Researcher: This site on the thiosulfate sulfurtransferase GlpE mixes acidic and amide side chains with aromatic and aliphatic ones, so a binder must satisfy polar groups while covering greasy surface. Ours is a nanobody, numbered sequentially along the chain rather than by an antibody scheme.

Target: MTYQCISIDQATEIIDQGGATILDIRDPESFSQGNVENSIHVTNDNVETIINTADKSKPLIIYCYHGNSSKNAAEYFYNMGFKMSYSVDGGFEEWKLRLGNQ

Starting design: QVQLQESGGGLVQAGGSLRLSCAASGRSFSDMAMGWYRQAPGKERELVATITHRGITYYADSVRGRFTIARDNAKNTVYLQMNSLNPEDTAVYYCNAAGIGGSQPIFENYWGQGTQVTVSS

Co-folded model of the target and the binder:
Amino acid sequence: MTYQCISIDQATEIIDQGGATILDIRDPESFSQGNVENSIHVTNDNVETIINTADKSKPLIIYCYHGNSSKNAAEYFYNMGFKMSYSVDGGFEEWKLRLGNQ
Amino acid sequence: QVQLQESGGGLVQAGGSLRLSCAASGRSFSDMAMGWYRQAPGKERELVATITHRGITYYADSVRGRFTIARDNAKNTVYLQMNSLNPEDTAVYYCNAAGIGGSQPIFENYWGQGTQVTVSS
Repeated sequence: MTYQCISIDQATEIIDQGGATILDIRDPESFSQGNVENSIHVTNDNVETIINTADKSKPLIIYCYHGNSSKNAAEYFYNMGFKMSYSVDGGFEEWKLRLGNQ
Repeated sequence: QVQLQESGGGLVQAGGSLRLSCAASGRSFSDMAMGWYRQAPGKERELVATITHRGITYYADSVRGRFTIARDNAKNTVYLQMNSLNPEDTAVYYCNAAGIGGSQPIFENYWGQGTQVTVSS
């Protein structure tokens, strides 16, 4: 098994069920300008904290700008024990159009 | 172009020690986390140890107190010292480097080819 790529609709369904950890791997300025509600901004300084504190029995949803580098992150977290690691296709650039809060 | 090359695996008797090395090339990894994973036949790959770019370490419970991870950024290398080995440590050991590197905002995740460690009675 490995990480999975999911659509924005699938990500939204998972988030609505509660308990998912949401990771934003974009740069700090992009994160500050707009992000998915309750997402954690990932940096090299907090990756270990996320691994040690997030609930590995729950989904981990990871997004970037367009859905490319989040695949690398999802693979990494899968191998760190997050067996429900998801990369969001389309990234925040597509997701923000659906949120209507930009 | 980026490569991680493991070495130091082999056959060792129970109670013995091995030191694994992972030489990285193609870029500096001083800004990334590095780590070791292992996979025994019929099992999923599991985390053994990681070390952050600032030197903070984490160990799986099964190896805590017996294994030590260290990095040498000048040599672009990560090491795993394995002491008090037992047969359940038998696996292919993989080097990993991961994190947000280079210019923004790319999460990178690299794997080595693996080195076999076999612990016999």

Modeller: Every structure and outcome here is computed, not measured. In the starting model, CDR1 and CDR2 meet the target's N44, D45 and E48. CDR3 reaches the target's V42 and N44 and the helix carrying N72, E75 and Y76, while the framework lies against its N79 and M80.

Researcher: The binder's D31, in CDR1, makes a backbone hydrogen bond to the target's N44. Would D31E help or hurt?

Modeller: Neither, by the prediction, so the starting design stays. Glutamate keeps the bond, probably because a backbone contact depends little on side-chain length.

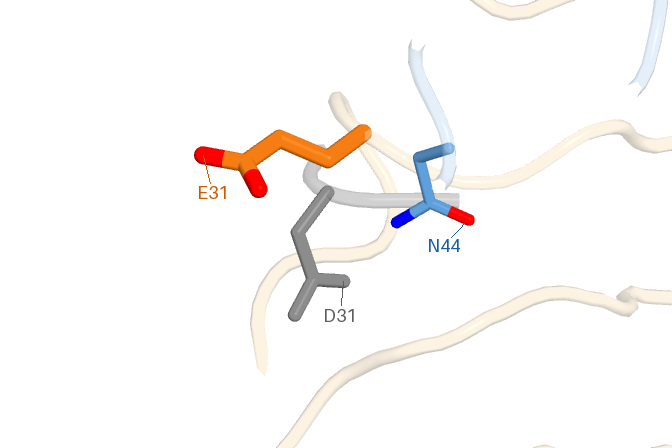
D31E beside the target's N44, with the old side chain gray, the new one orange and target residues blue. In every panel, a dashed line is a polar contact in that particular model; a bond that most other predictions lack is treated as absent in the text.

Researcher: In CDR3, I100 rests on the target's V42 and hydrogen-bonds through the backbone to its N44, while Q104 has no lasting contact. Should I expect D31E/I100S/Q104T to leave binding intact?

Modeller: No, predicted binding is far worse, and no reliable pose emerges. Serine would give up the hydrophobic contact with the target's V42, which makes it a suspect, but the changes come together.

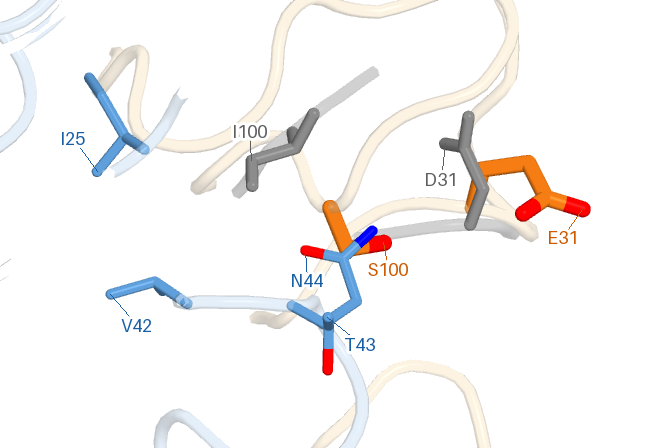
I100S and D31E, overlaid on the earlier pose, with the target's V42, T43 and N44.

Researcher: N96, at the base of CDR3, only grazes the target's Y76. Does N96T improve or worsen binding?

Modeller: It worsens it in the prediction, and the binder's placement becomes uncertain. So faint a contact doesn't explain that; perhaps the branched threonine disturbs the footing of the loop.

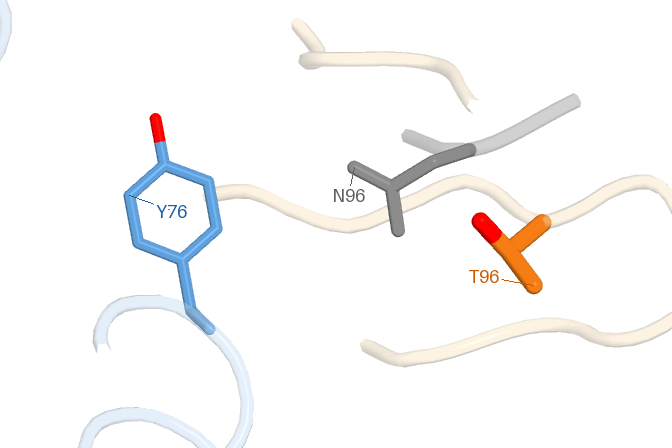
N96T near the target's Y76.

Researcher: Back to the isoleucine on the target's V42. How should I100N rank against the best design so far?

Modeller: Far below it in predicted binding, with no dependable pose. Asparagine is similar in size but polar, so this spot probably needs a hydrophobic side chain. That also fits the variant containing I100S.

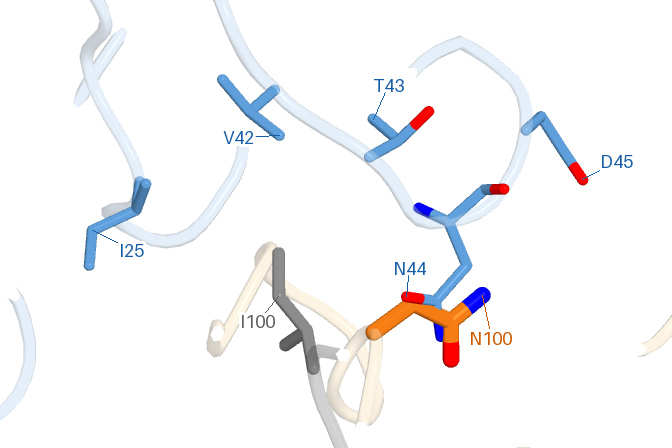
I100N, overlaid on the earlier pose, with the target's V42, T43 and N44.

Researcher: P105, in CDR3, brushes the target's I25, D27 and Y65. Is P105G bad news for binding?

Modeller: No, it is predicted to be good news, and this becomes the best design so far. Glycine itself touches little, but the binder's F107 gains a backbone hydrogen bond to the target's S69, and I100 now also rests on the target's T43. Removing proline's rigid ring may let the loop settle more closely.

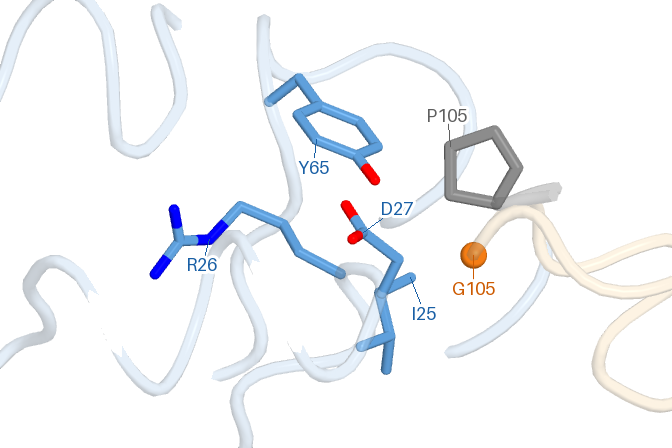
P105G with the target's I25, R26, D27 and Y65.

Researcher: In CDR2, T50 and Y58 both lie against the target's M80, and G105 skims the loop around its D27. Does T50I/Y58F/G105D bind less well than the best design so far?

Modeller: Yes, far less well in the prediction. Both CDR2 positions still reach the target's M80, but the new aspartate sits close to its D27, and the bond from the binder's F107 to the target's S69 disappears. Repulsion between the acids is a plausible cause, though no change is isolated.

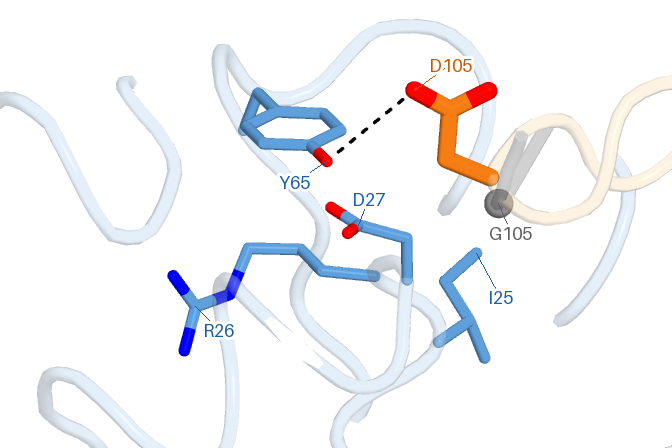
G105D with the target's I25, R26, D27 and Y65.

Researcher: T52 and I56, also in CDR2, press on the target's E48, and Y58 on its M80. Would T52S/I56S/Y58N help or hurt?

Modeller: It is predicted to help, and all three changes are carried forward. The binder's S56 hydrogen-bonds to the target's E48, S52 hardly reaches that residue, and N58 has no steady partner. A hydroxyl should suit a carboxylate better than a hydrocarbon does, but the credit belongs to the set.

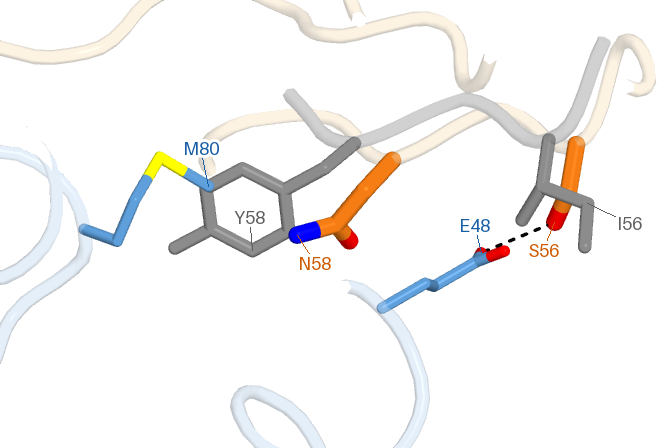
I56S and Y58N with the target's E48 and M80.

Researcher: H53, in CDR2, hydrogen-bonds to the target's N44 and D45, and S56 to its E48. F107, in CDR3, covers the target's N72, A73 and Y76. Should I expect H53K/S56K/F107Q to change binding?

Modeller: Yes, much for the worse by the prediction, with no trustworthy pose. Lysines might seem suited to those acids, but the variant also strips a large aromatic ring from the helix face. That loss could be the cause, as could either lysine.

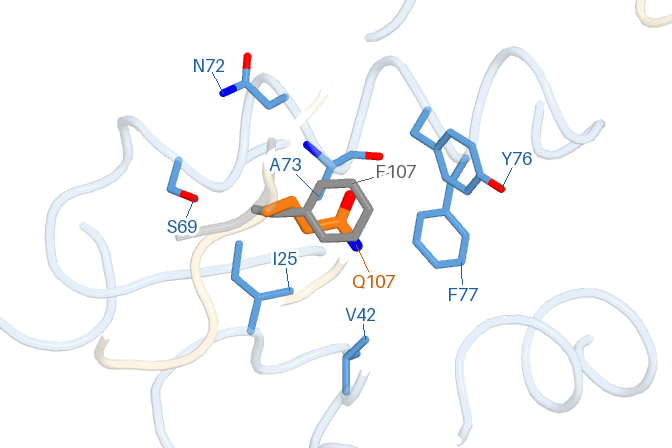
F107Q, overlaid on the earlier pose, with the target's S69, N72, A73 and Y76.

Researcher: G105 makes only glancing contacts around the target's D27. Does G105F improve or worsen binding?

Modeller: Neither; the prediction looks neutral, and glycine stays. The ring lies against the target's D27 and P28, so there is room for bulk. The earlier gain therefore probably comes from losing proline rather than from being small.

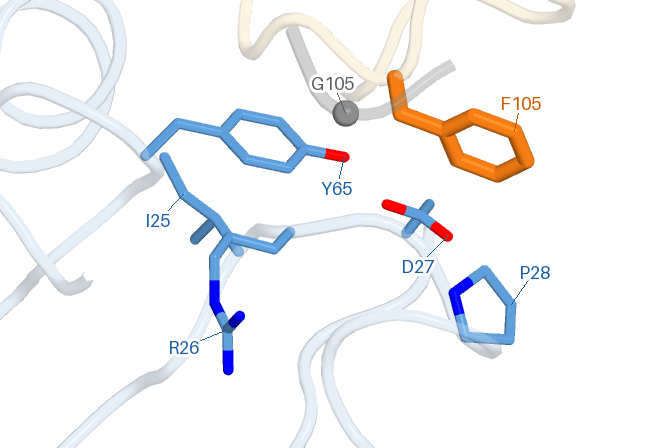
G105F with the target's R26, D27, P28 and Y65.

Researcher: The binder's S52 scarcely touches the target's E48. Where should S52Q rank?

Modeller: Level with the best design so far in predicted binding, so serine remains. Glutamine reaches far enough to lie against the target's E48, but simple contact with that acid seems to add little.

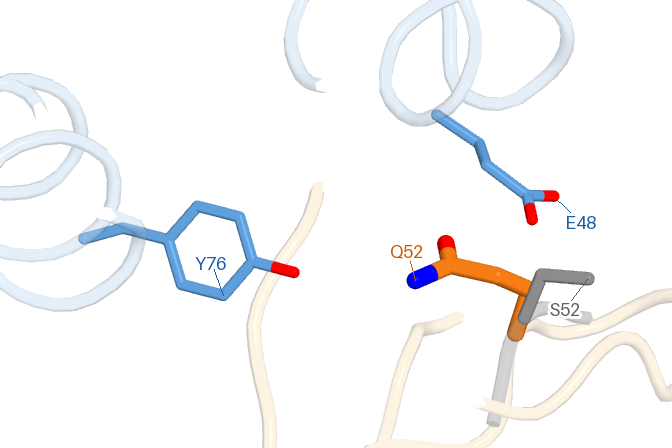
S52Q with the target's E48 and Y76.

Researcher: D31 still has its backbone bond to the target's N44. Is D31I bad news?

Modeller: Neither good nor bad in the prediction, and it isn't kept. Isoleucine preserves the bond just as glutamate does, which suggests that this position needs no charge.

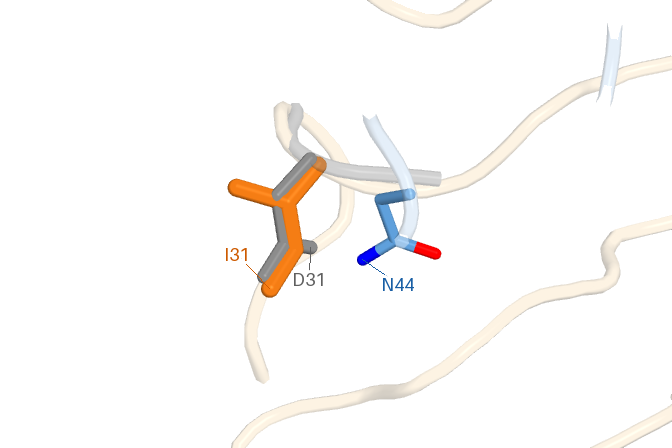
D31I beside the target's N44.

Researcher: S56 hydrogen-bonds to the target's E48, and G105 skirts its D27. N109, in CDR3, lies on the target's N72 and hydrogen-bonds to its E75. Does S56H/G105Q/N109H bind less well?

Modeller: Yes, it is predicted to bind far less well. The binder's H56 only grazes the target's E48, and Q105 finds no steady partner. H109 lies against the target's N72, E75 and Y76 without the hydrogen bond. Losing the bonds to both glutamates may be the cost, though I can't divide the blame.

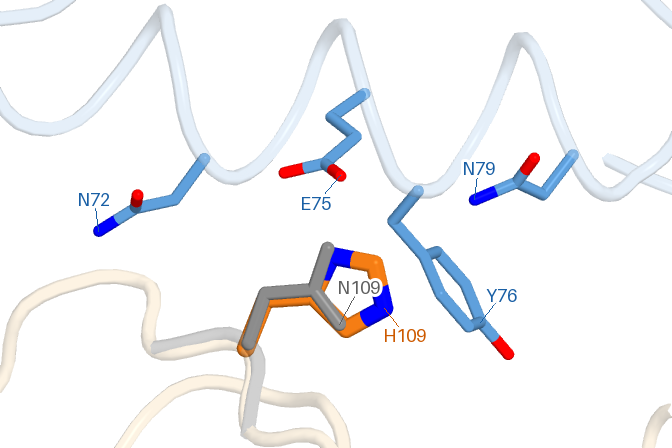
N109H with the target's N72, E75, Y76 and N79.

Researcher: I100 now sits on the target's V42 and T43, with its backbone bond to N44. Would I100L help or hurt?

Modeller: Help, according to the prediction, and leucine is carried forward. It keeps the same contacts. Elsewhere, the binder's S52 gains a hydrogen bond to the target's E48, while H53 loses its bonds to the target's N44 and D45. That trade doesn't clearly explain the gain; leucine may stay suitably hydrophobic while fitting the surface better.

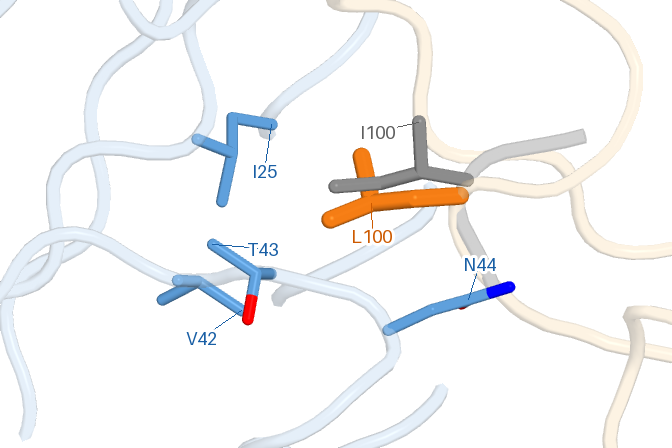
I100L with the target's I25, V42, T43 and N44.

Researcher: G102, in CDR3, has no consistent contact with the target. Should I expect G102T to leave binding intact?

Modeller: Yes, intact in the prediction, and glycine stays. Threonine doesn't engage the target either. The bond from the binder's S52 to the target's E48 drops out, so it is probably dispensable.

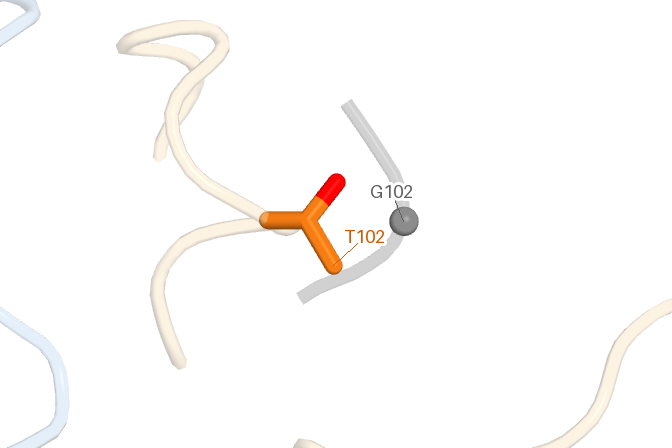
G102T, with the old binder overlaid on the new pose and no target residue near enough to draw.

Researcher: S30, in CDR1, has no steady contact. In CDR3, E108 brushes the target's N72, and N109 bonds to its E75. Does S30G/E108D/N109V improve or worsen binding?

Modeller: It greatly worsens predicted binding. The first two positions stay peripheral, while valine touches the target's N72 but cannot hydrogen-bond to its E75. That is the likeliest culprit, although this variant alone can't establish it.

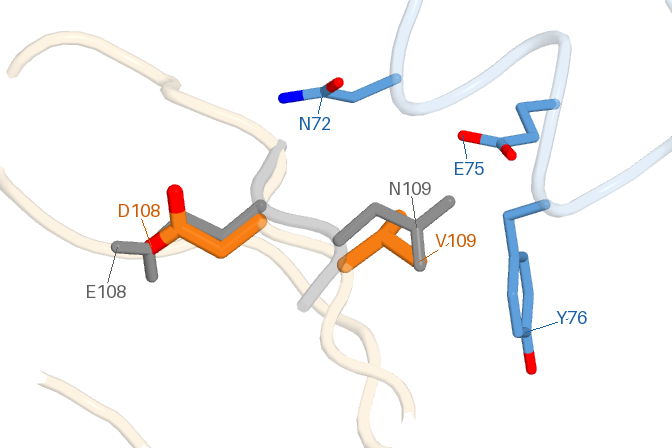
N109V and E108D with the target's N72, E75 and Y76.

Researcher: The binder's S52 bonds to the target's E48, R54 forms a salt bridge with its D45, and N109 bonds to its E75. How should S52Y/R54K/N109G rank?

Modeller: Far below the best design so far, as modelled. Tyrosine hardly touches the target's E48, and neither lysine nor glycine holds a contact. The binder's H53 regains a bond to the target's D45, but three links to acids vanish together, which probably outweighs it.

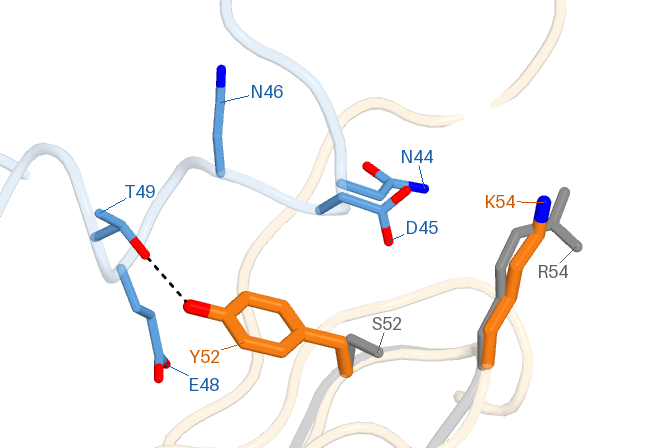
S52Y and R54K, with the old binder overlaid on the new pose, near the target's N44, D45 and E48.

Researcher: Take the asparagine that touches the target's N72 and bonds to its E75. Is N109V alone bad news?

Modeller: Yes, very bad news for predicted binding. Valine keeps the contact with the target's N72 but loses the bond to its E75, so this change is enough to account for the drop with S30G/E108D/N109V. The histidine and glycine variants also lack that bond, supporting the inference that it matters.

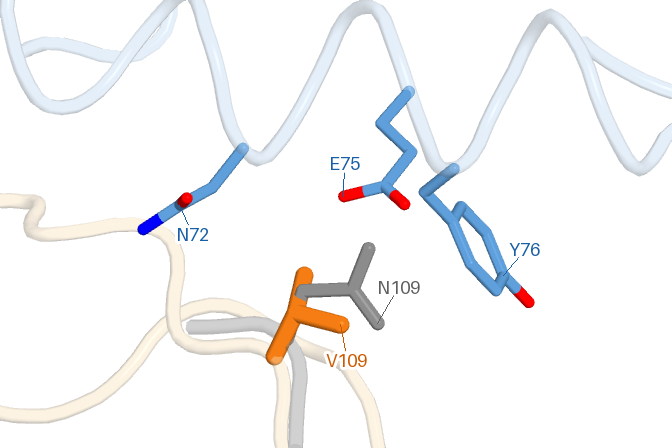
N109V with the target's N72, E75 and Y76.

Researcher: I106, in CDR3, only just reaches the target's S69. Does I106L bind less well?

Modeller: Yes, less well in the prediction, so isoleucine stays. Leucine makes the same faint contact, which leaves the result unexplained. Isoleucine's branching may help shape the loop beside the binder's F107.

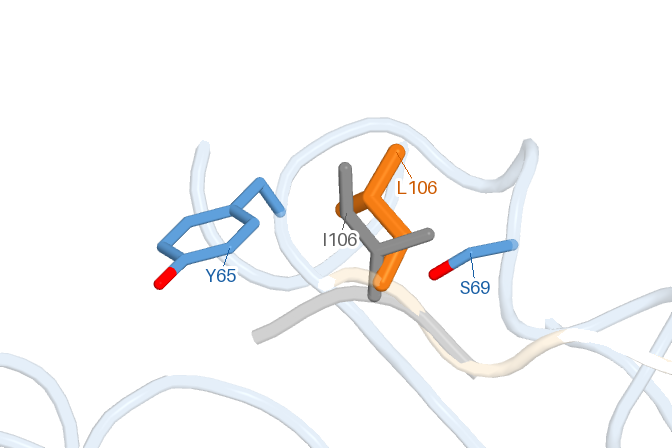
I106L with the target's Y65 and S69.

Researcher: Which design comes out best overall, and what does this target want?

Modeller: The one carrying T52S/I56S/Y58N/I100L/P105G. It is predicted to bind far better than the start, with a confidently modelled interface.

Final design: QVQLQESGGGLVQAGGSLRLSCAASGRSFSDMAMGWYRQAPGKERELVATISHRGSTNYADSVRGRFTIARDNAKNTVYLQMNSLNPEDTAVYYCNAAGLGGSQGIFENYWGQGTQVTVSS

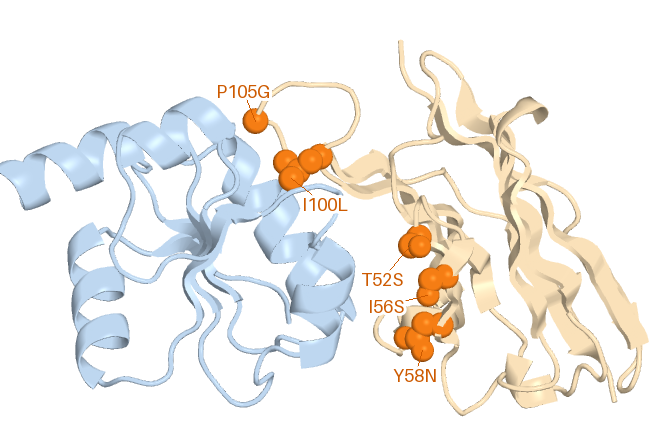
The final complex, with the target pale blue, the binder pale orange and the changed side chains as orange spheres.

Modeller: The predictions favor a hydrophobic side chain at binder position 100, leucine best among those tried, over the target's V42 and T43. They also favor asparagine at 109, hydrogen-bonding to the target's E75. Single changes support both, along with keeping the binder's N96 and I106 and replacing its P105.

The favored design also lays F107 across the target's N72, A73 and Y76, pairs R54 with the target's D45, and offers small hydroxyls at 52 and 56 to the target's E48. Those preferences are less certain, because they rest mainly on combined changes. The binder's Y37, L47 and T50 cover the target's N79 and M80, while binder positions 31 and 102 appear tolerant.

The predictions argue against a polar side chain at 100, against giving up the hydrogen bond at 109 and, more tentatively, against an acid at 105 beside the target's D27.